The starting design was a 65-residue minibinder that lay against its target, an Rrf2 family transcriptional regulator from a Planctomycetota bacterium. All structures and binding effects described here were predicted by computer, not measured in a laboratory.

Target sequence: MVKECRKGGLVPKLVRFPEAASLGIHAAVLLASQCNGLASTHELAERLNASEAHLAKVMQRLVRAGIVHSTRGPKGGFALARSATEITLLEVYEAVEGAVEPAGCVFGTPVCGRKTCVFRGVTEELDARLRSYLASATLADLAQEEETAHGGAPDHQD

Starting design: GPSFFEAVQRFFRAVYEEGSRRELERAYDDVRRAARRSKRHPFEVRFNQILVDILLPRALALADQ

Predicted complex (target, then binder):
């Protein structure tokens, strides 16, 4: 299907990291960071400043993928199903968004009217490098980074 | 200074408008500085840094023609 790009002056918009995948990653990192490793949808939504309904849908995708367990009841909630050192960001991303697939245009719409696109081949390289990054990072890595960030002020001030 | 996403957007505009090498390098440097200041989660910032790093050499090659 060919996208029609007819408007002169159309400025490409920034491609954003998908919100649902971001919520899934942040929620899983919070589970990796907690001492007892358990949190309800409500607790996660509060800490992430997110819609509880949206987060619940994301968490169910993570349950279906075997990344988290859910437990019903007053003491229920979500917990990681595997070690945070074994769960990659790529697994979380794909559980929520599906496979990382090349887009036809890095901006989500074709660049209007040009025969030669500066962005030719960019989506393939972006997908490869994004996949590599997501595959190389684990939930434990991100949990440690957040812990270090809370550990103190940068030493430039010293 | 501009937020990280504002710096990235200005870089994309410079690429789209076929900016000179100097304009592209300045906009790229602005993205790098803004990324270091950003308090956002590293993976969200990293996504856009990867994209900018891919685009820069392509845009420079065209600017040098």
């Amino acid at each position: 299907m060919v996208k029609e790009c007819r408007k002169g002056g159309l400025v490409p918009k920034l491609v954003r990291f998908p919100e649902a995948a971001s919520l899934g990653i942040h929620a899983a990192v919070l589970l990796a960071s907690q001492c007892n490793g358990l949190a309800s949808t409500h607790e996660l939504a509060e800490r992430l400043n997110a819609s509880e309904a949206h987060l619940a849908k994301v968490m169910q995708r993570l349950v279906r993928a075997g990344i988290v367990h859910s437990t019903r009841g007053p003491k229920g909630g979500f917990a990681l199903a595997r070690s945070a050192t074994e769960i990659t960001l790529l697994e979380v991303y794909e559980a929520v968004e599906g496979a990382v697939e090349p887009a036809g245009c890095v901006f989500g719409t074709p660049v209007c009217g040009r025969k030669t696109c500066v962005f030719r081949g960019v989506t393939e390289e972006l997908d490869a490098r994004l996949r590599s990054y997501l595959a190389s990072a684990t939930l434990a890595d991100l949990a440690q980074e957040e812990e270090t960030a809370h550990g103190g002020a940068p030493d430039h001030q010293d | 200074g501009p937020s990280f996403f504002e710096a990235v957007q200005r870089f994309f505009r410079a690429v789209y408008e076929e900016g000179s090498r100097r304009e592209l390098e300045r906009a790229y440097d602005d993205v790098r500085r803004a990324a270091r200041r950003s308090k956002r989660h590293p993976f969200e910032v990293r996504f856009n840094q990867i994209l900018v790093d891919i685009l820069l050499p392509r845009a420079l090659a065209l600017a040098d023609q």

The binder's third helix made most of the contact. Its Phe43 and Phe47 nestled around the target's Phe17, while its Ile50, Leu51, Ile54 and Leu55 followed the target helix bearing Val122, Leu126 and Arg129. The binder's first helix rested on target loops near Pro12, Leu14 and Phe119. Each trial mutated the template, meaning the best design so far.

## Trial 1

F12W/R13Q/F43Y/A59M was expected to be a weaker binder than the starting design. It had no reliable pose, so its contacts are unknown. The binder's Phe12 had touched the target's Leu14 and Phe107, and its Phe43 had filled a largely nonpolar pocket. Larger rings may have fitted poorly, but no mutation was tested alone.

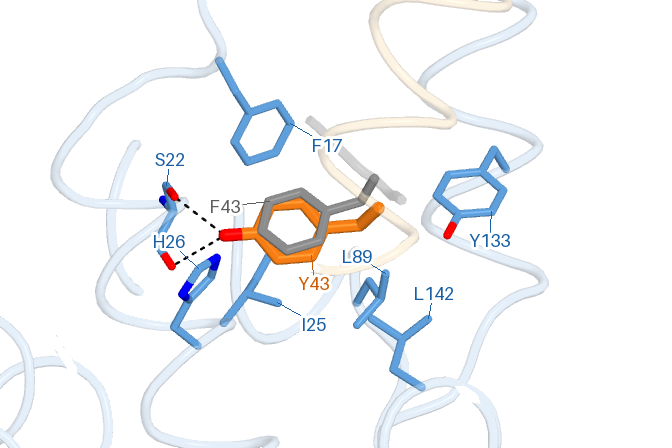
F43Y near the target's Phe17, Ile25 and His26, with the old side chain gray, the new one orange and target residues blue. The close-ups each come from a single predicted structure, whose polar contacts are dashed; a bond that most other predictions lack is treated as absent in the text.

## Trial 2

A weaker binder was also expected from F47I/I50Q/L55V/R58K, which could not be placed with confidence. The binder's Phe47 had reached the target's Phe17 and Leu130, and its Leu55 had covered the target's Phe119 and Val122. Smaller side chains plausibly left gaps there.

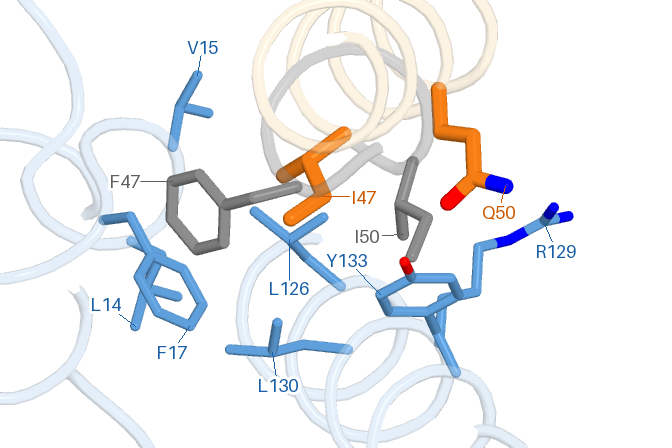
F47I and I50Q beside the target's Phe17, Leu126 and Arg129.

## Trial 3

F43Y/E44Y/N48T/R58Y was expected to be a much weaker binder. Its position was uncertain. It gave up the binder's Glu44, which had hydrogen-bonded to the target's Ser22, and Arg58, whose salt bridge to the target's Glu125 an uncharged tyrosine could not reproduce.

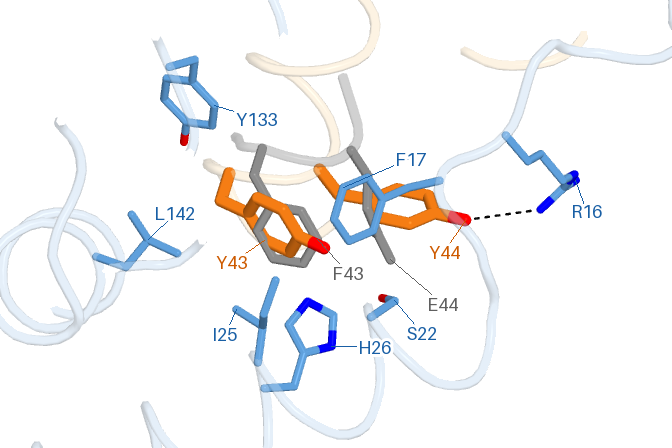
F43Y and E44Y near the target's Phe17, Ser22 and His26.

## Trial 4

E44T/P57R was expected to be a stronger binder and became the template. The binder's Thr44 hydrogen-bonded to the backbone of the target's Phe17, replacing the bond to Ser22. Where proline had made no lasting contact, the binder's Arg57 formed a salt bridge with the target's Glu125, despite the like charge of its Arg129 nearby. Removing a proline may also have steadied the helix.

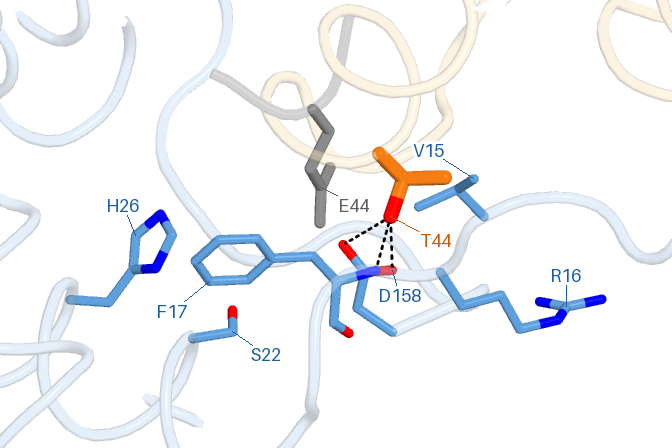
E44T beside the target's Phe17 and Ser22.

## Trial 5

With F5P/V8T/Q9R/F47Y, a stronger binder was expected, and all four mutations were carried forward. The binder's Pro5 and Thr8 maintained contact with the target's Leu14, while its Arg9 only grazed the surface. Its Tyr47 kept the target's Val15, Phe17 and Leu130 but traded Tyr133 and Leu134 for Arg16 and Leu126. That repositioned ring may have helped, though its share is unknown.

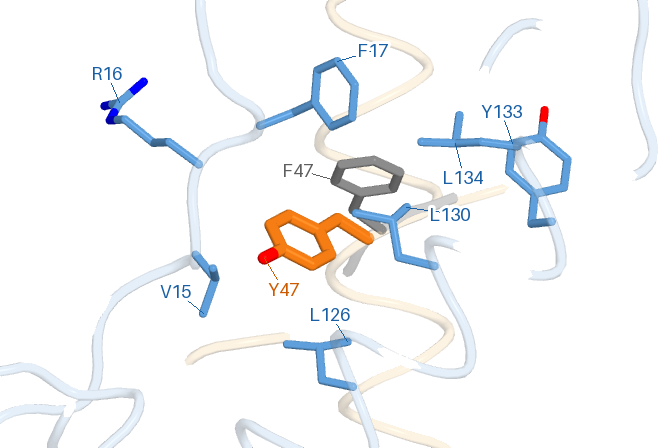
F47Y among the target's Arg16, Phe17, Leu126 and Leu130.

## Trial 6

F12L/E17M/I50F/L51M was expected to be a weaker binder than this new template. The binder's Phe50 and Met51 actually reached further, adding the target's Leu130 and Tyr133, and Val15 and Val106, respectively. Its Leu12, however, lost the target's Lys13 and Phe107. Broader contact in one place did not guarantee a better prediction.

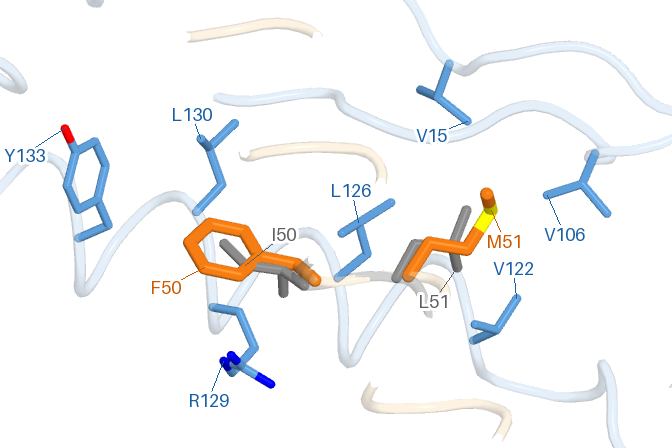
I50F and L51M near the target's Val106, Leu126 and Tyr133.

## Trial 7

A much weaker binder was expected from V15N/N48Y. No dependable pose emerged. In the template, the binder's Asn48 lay against the target's Leu14 and hydrogen-bonded to the backbone of the target's Val15, an arrangement tyrosine probably could not copy. The binder's own Val15, now made polar, had covered the target's nonpolar Val118 and Phe119.

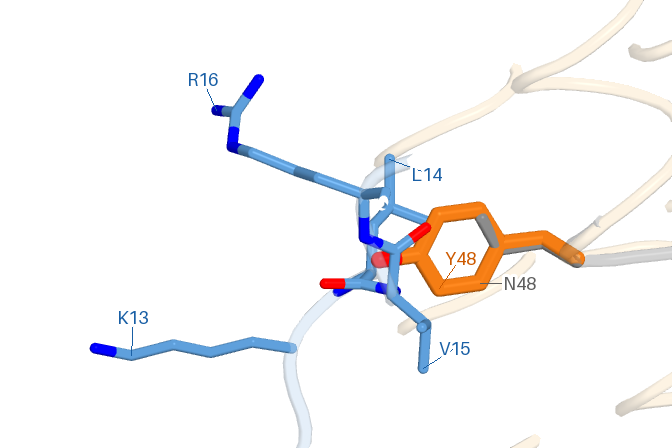
N48Y laid onto the template's pose, beside the target's Leu14 and Val15.

## Trial 8

R13K/N48G/I54L/R58E was likewise expected to be a much weaker binder. Its placement was unresolved. Glycine removed the binder's Asn48 side chain altogether. The binder's Arg58 had bonded to the backbone of the target's Val118 and Arg120 and paired with its Glu125, which a glutamate would probably repel.

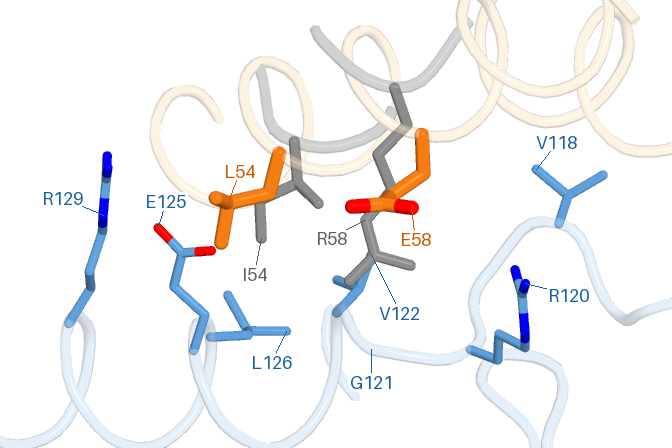
R58E and I54L near the target's Val118, Arg120 and Glu125.

## Trial 9

Y47F/L55A was expected to be a much weaker binder, again without a trustworthy pose. Earlier templates had docked with Phe47, so suspicion falls more on the binder's position 55. Alanine there was probably too short to cover the target's Phe119 and Val122 as leucine had.

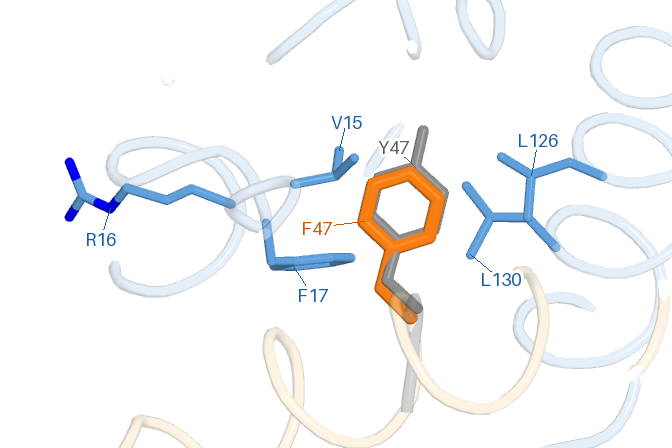
Y47F beside the target's Val15, Phe17 and Leu126.

## Trial 10

R9P/R57K was expected to be about as strong a binder as the template, which was kept. The binder's position 9 only brushed the target's loop with either residue. Its Lys57 lacked the salt bridge to the target's Glu125, suggesting that this bridge was dispensable.

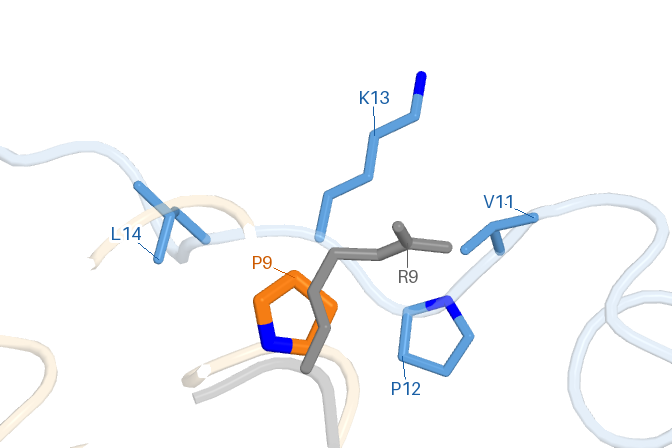
R9P near the target's Val11, Pro12 and Leu14.

## Trial 11

For R46L/N48K, the expectation was a much weaker binder. It found no convincing position. The binder's Arg46 had rested on the target's Tyr133, and its Asn48 had gripped the backbone of the target's Val15. A long, charged lysine may have been a poor substitute for that compact amide.

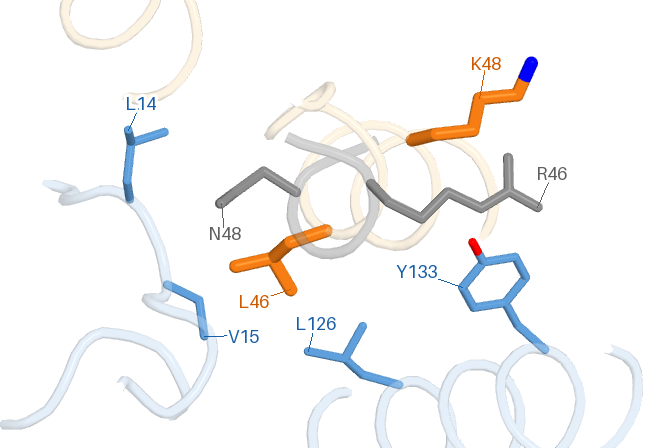
N48K and R46L laid onto the template's pose, near the target's Val15 and Tyr133.

## Trial 12

F43Q/R46G was expected to be a much weaker binder. The binder's Gln43 still touched the target's Phe17 and hydrogen-bonded to Ser22, but lost Ile25, His26 and Leu89. Its Gly46 no longer reached the target's Tyr133. A new polar bond apparently could not repay so much lost packing.

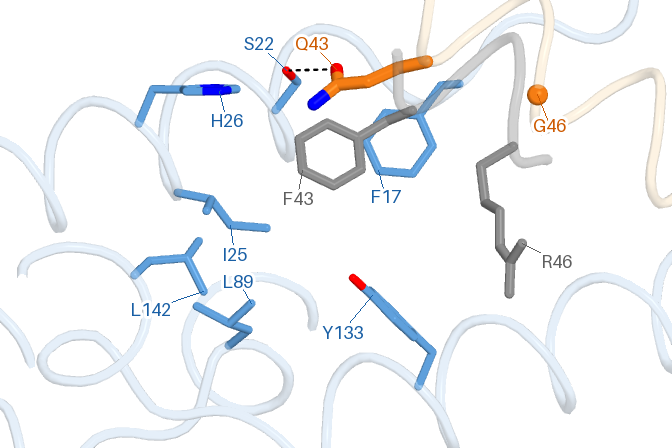
F43Q and R46G near the target's Phe17, Ser22, Ile25 and Tyr133.

## Trial 13

F12I/Y16M was expected to be a stronger binder and took over as the template. The binder's Ile12 gave up the target's Lys13 but kept Pro12 and, unlike the earlier leucine, Phe107. Its Met16 stayed on the target's Phe119 and exchanged Leu10 for Pro12. The binder's Arg9 and Arg13 also settled against that proline, so slimmer side chains may have let the first helix sit more snugly.

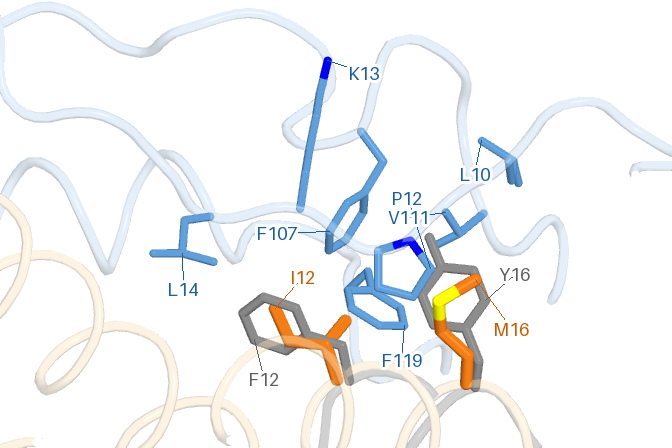
Y16M and F12I beside the target's Pro12, Phe107 and Phe119.

## Trial 14

A weaker binder was expected from V15I/I50V. The binder's Ile15 still met the target's Val118 and Phe119, and its Val50 still met the target's Leu126 and Arg129. Elsewhere, the binder's Tyr47 gained a hydrogen bond to the target's Asp127, and its Phe43 left the target's Ser22. These contacts do not clearly explain the decline.

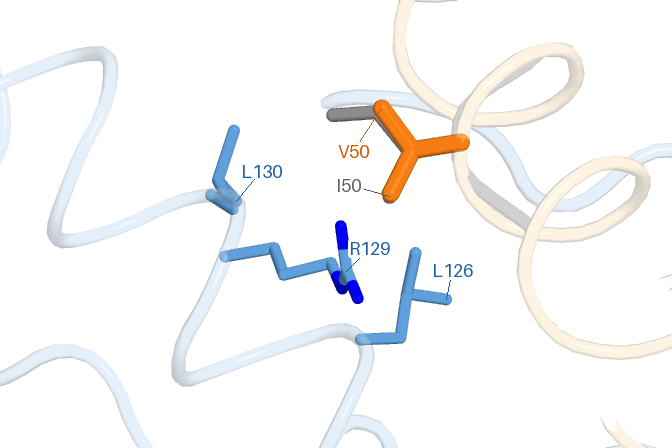
I50V beside the target's Leu126 and Arg129.

## Trial 15

F4L/N48L/I54L/R57E was expected to be a weaker binder. The binder's Leu54 stayed in contact, and its Glu57 paired with the target's Arg129 instead of Glu125. But its Leu4 and Leu48 had no stable partners, the pose moved, and the first helix let go of the target's Leu14. Losing the binder's Asn48 hydrogen bond may have contributed.

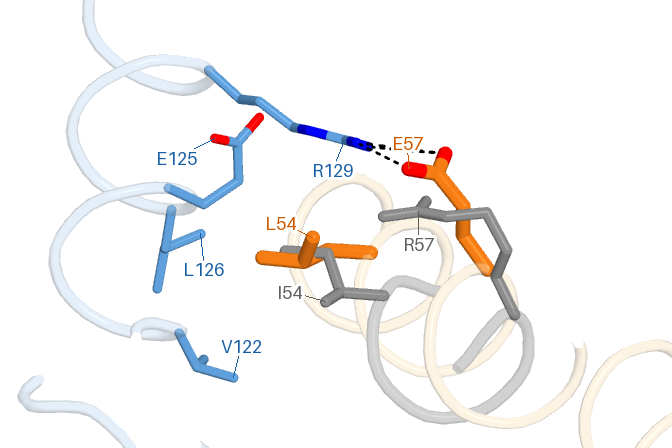
I54L and R57E near the target's Glu125 and Arg129.

## Trial 16

F43M/T44Y/R46E/Y47F was also expected to be a weaker binder. The binder's Met43 held the target's Phe17, Ile25 and Tyr133 but missed Ser22, His26, Leu89 and Leu142, probably filling the pocket less fully. Its Tyr44 lacked threonine's backbone hydrogen bond. Its Phe47 swung back toward the target's Tyr133, which its Glu46 still touched.

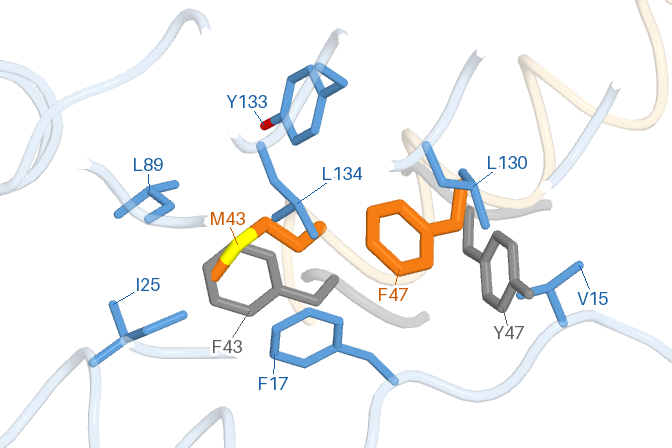
Y47F and F43M among the target's Phe17, Ile25 and Tyr133.

## Trial 17

With K39G/N48I, a weaker binder was expected. The binder's Gly39 lost contact with the target's Asp158, and its Ile48 lost the target's Leu14 and Val15. As in the Leu48 variant, the binder shifted and its first helix left the target's Leu14, suggesting that Asn48 helped fix the whole pose.

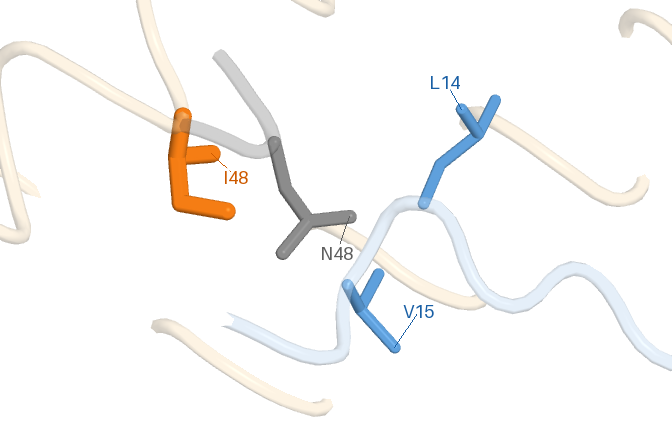
N48I near the target's Leu14 and Val15.

## Trial 18

K39H/F43Y/R46F/R58K was expected to be a much weaker binder. The binder's Tyr43 lost the target's Leu89, Tyr133 and Leu142, perhaps because its hydroxyl suited the nonpolar pocket poorly. Its Lys58 kept a backbone bond to the target's Arg120 but lost those to Val118 and Gly121, along with the Glu125 salt bridge. The binder's Phe46 stayed on the target's Tyr133, while its His39 only skimmed the target's tail.

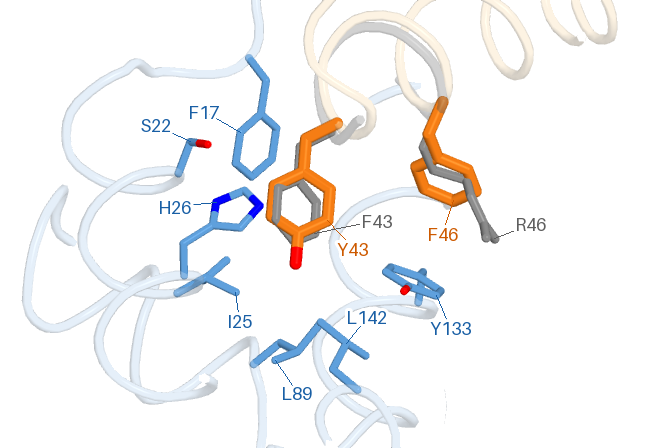
F43Y and R46F near the target's Phe17, His26 and Tyr133.

## The final design

The best design came from trial 13 and carried F5P/V8T/Q9R/F12I/Y16M/E44T/F47Y/P57R. It was expected to be a much stronger binder than the starting design, and its interface was modelled with confidence.

Final design: GPSFPEATRRFIRAVMEEGSRRELERAYDDVRRAARRSKRHPFTVRYNQILVDILLRRALALADQ

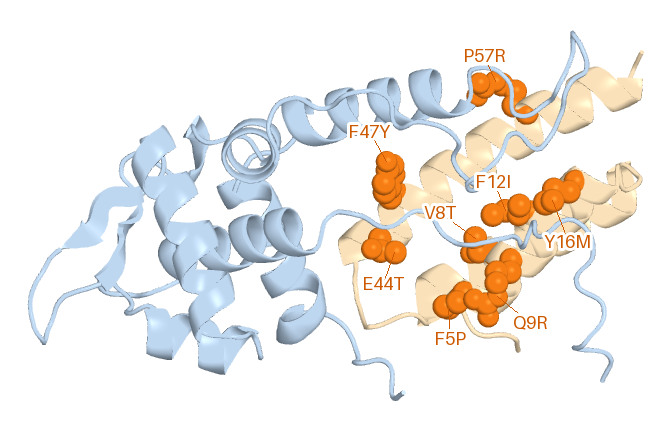
The final complex, with the target pale blue, the binder pale orange and side chains that differ from the start as orange spheres.

Because mutations came in groups, the lessons for single positions are inferences. On the binder's third helix, the predictions favored phenylalanine at 43 for the pocket around the target's Phe17 and Ile25, an aromatic ring at 47, and aliphatic side chains at 50, 51, 54 and 55 along the target's Phe119-to-Arg129 stretch. On the first helix, they favored Ile12, Val15 and Met16 against the target's Pro12, Phe107 and Phe119.

They also favored polar side chains that reached the target's backbone: the binder's Thr44 to Phe17, its Asn48 to Val15, and its Arg58 to the loop around Arg120, with a salt bridge to Glu125. The binder's positions 9 and 57 seemed more forgiving. The predictions argued against replacing its Phe43, Asn48 or Arg58, or shortening its Leu55, since every variant that did so was expected to be a weaker binder.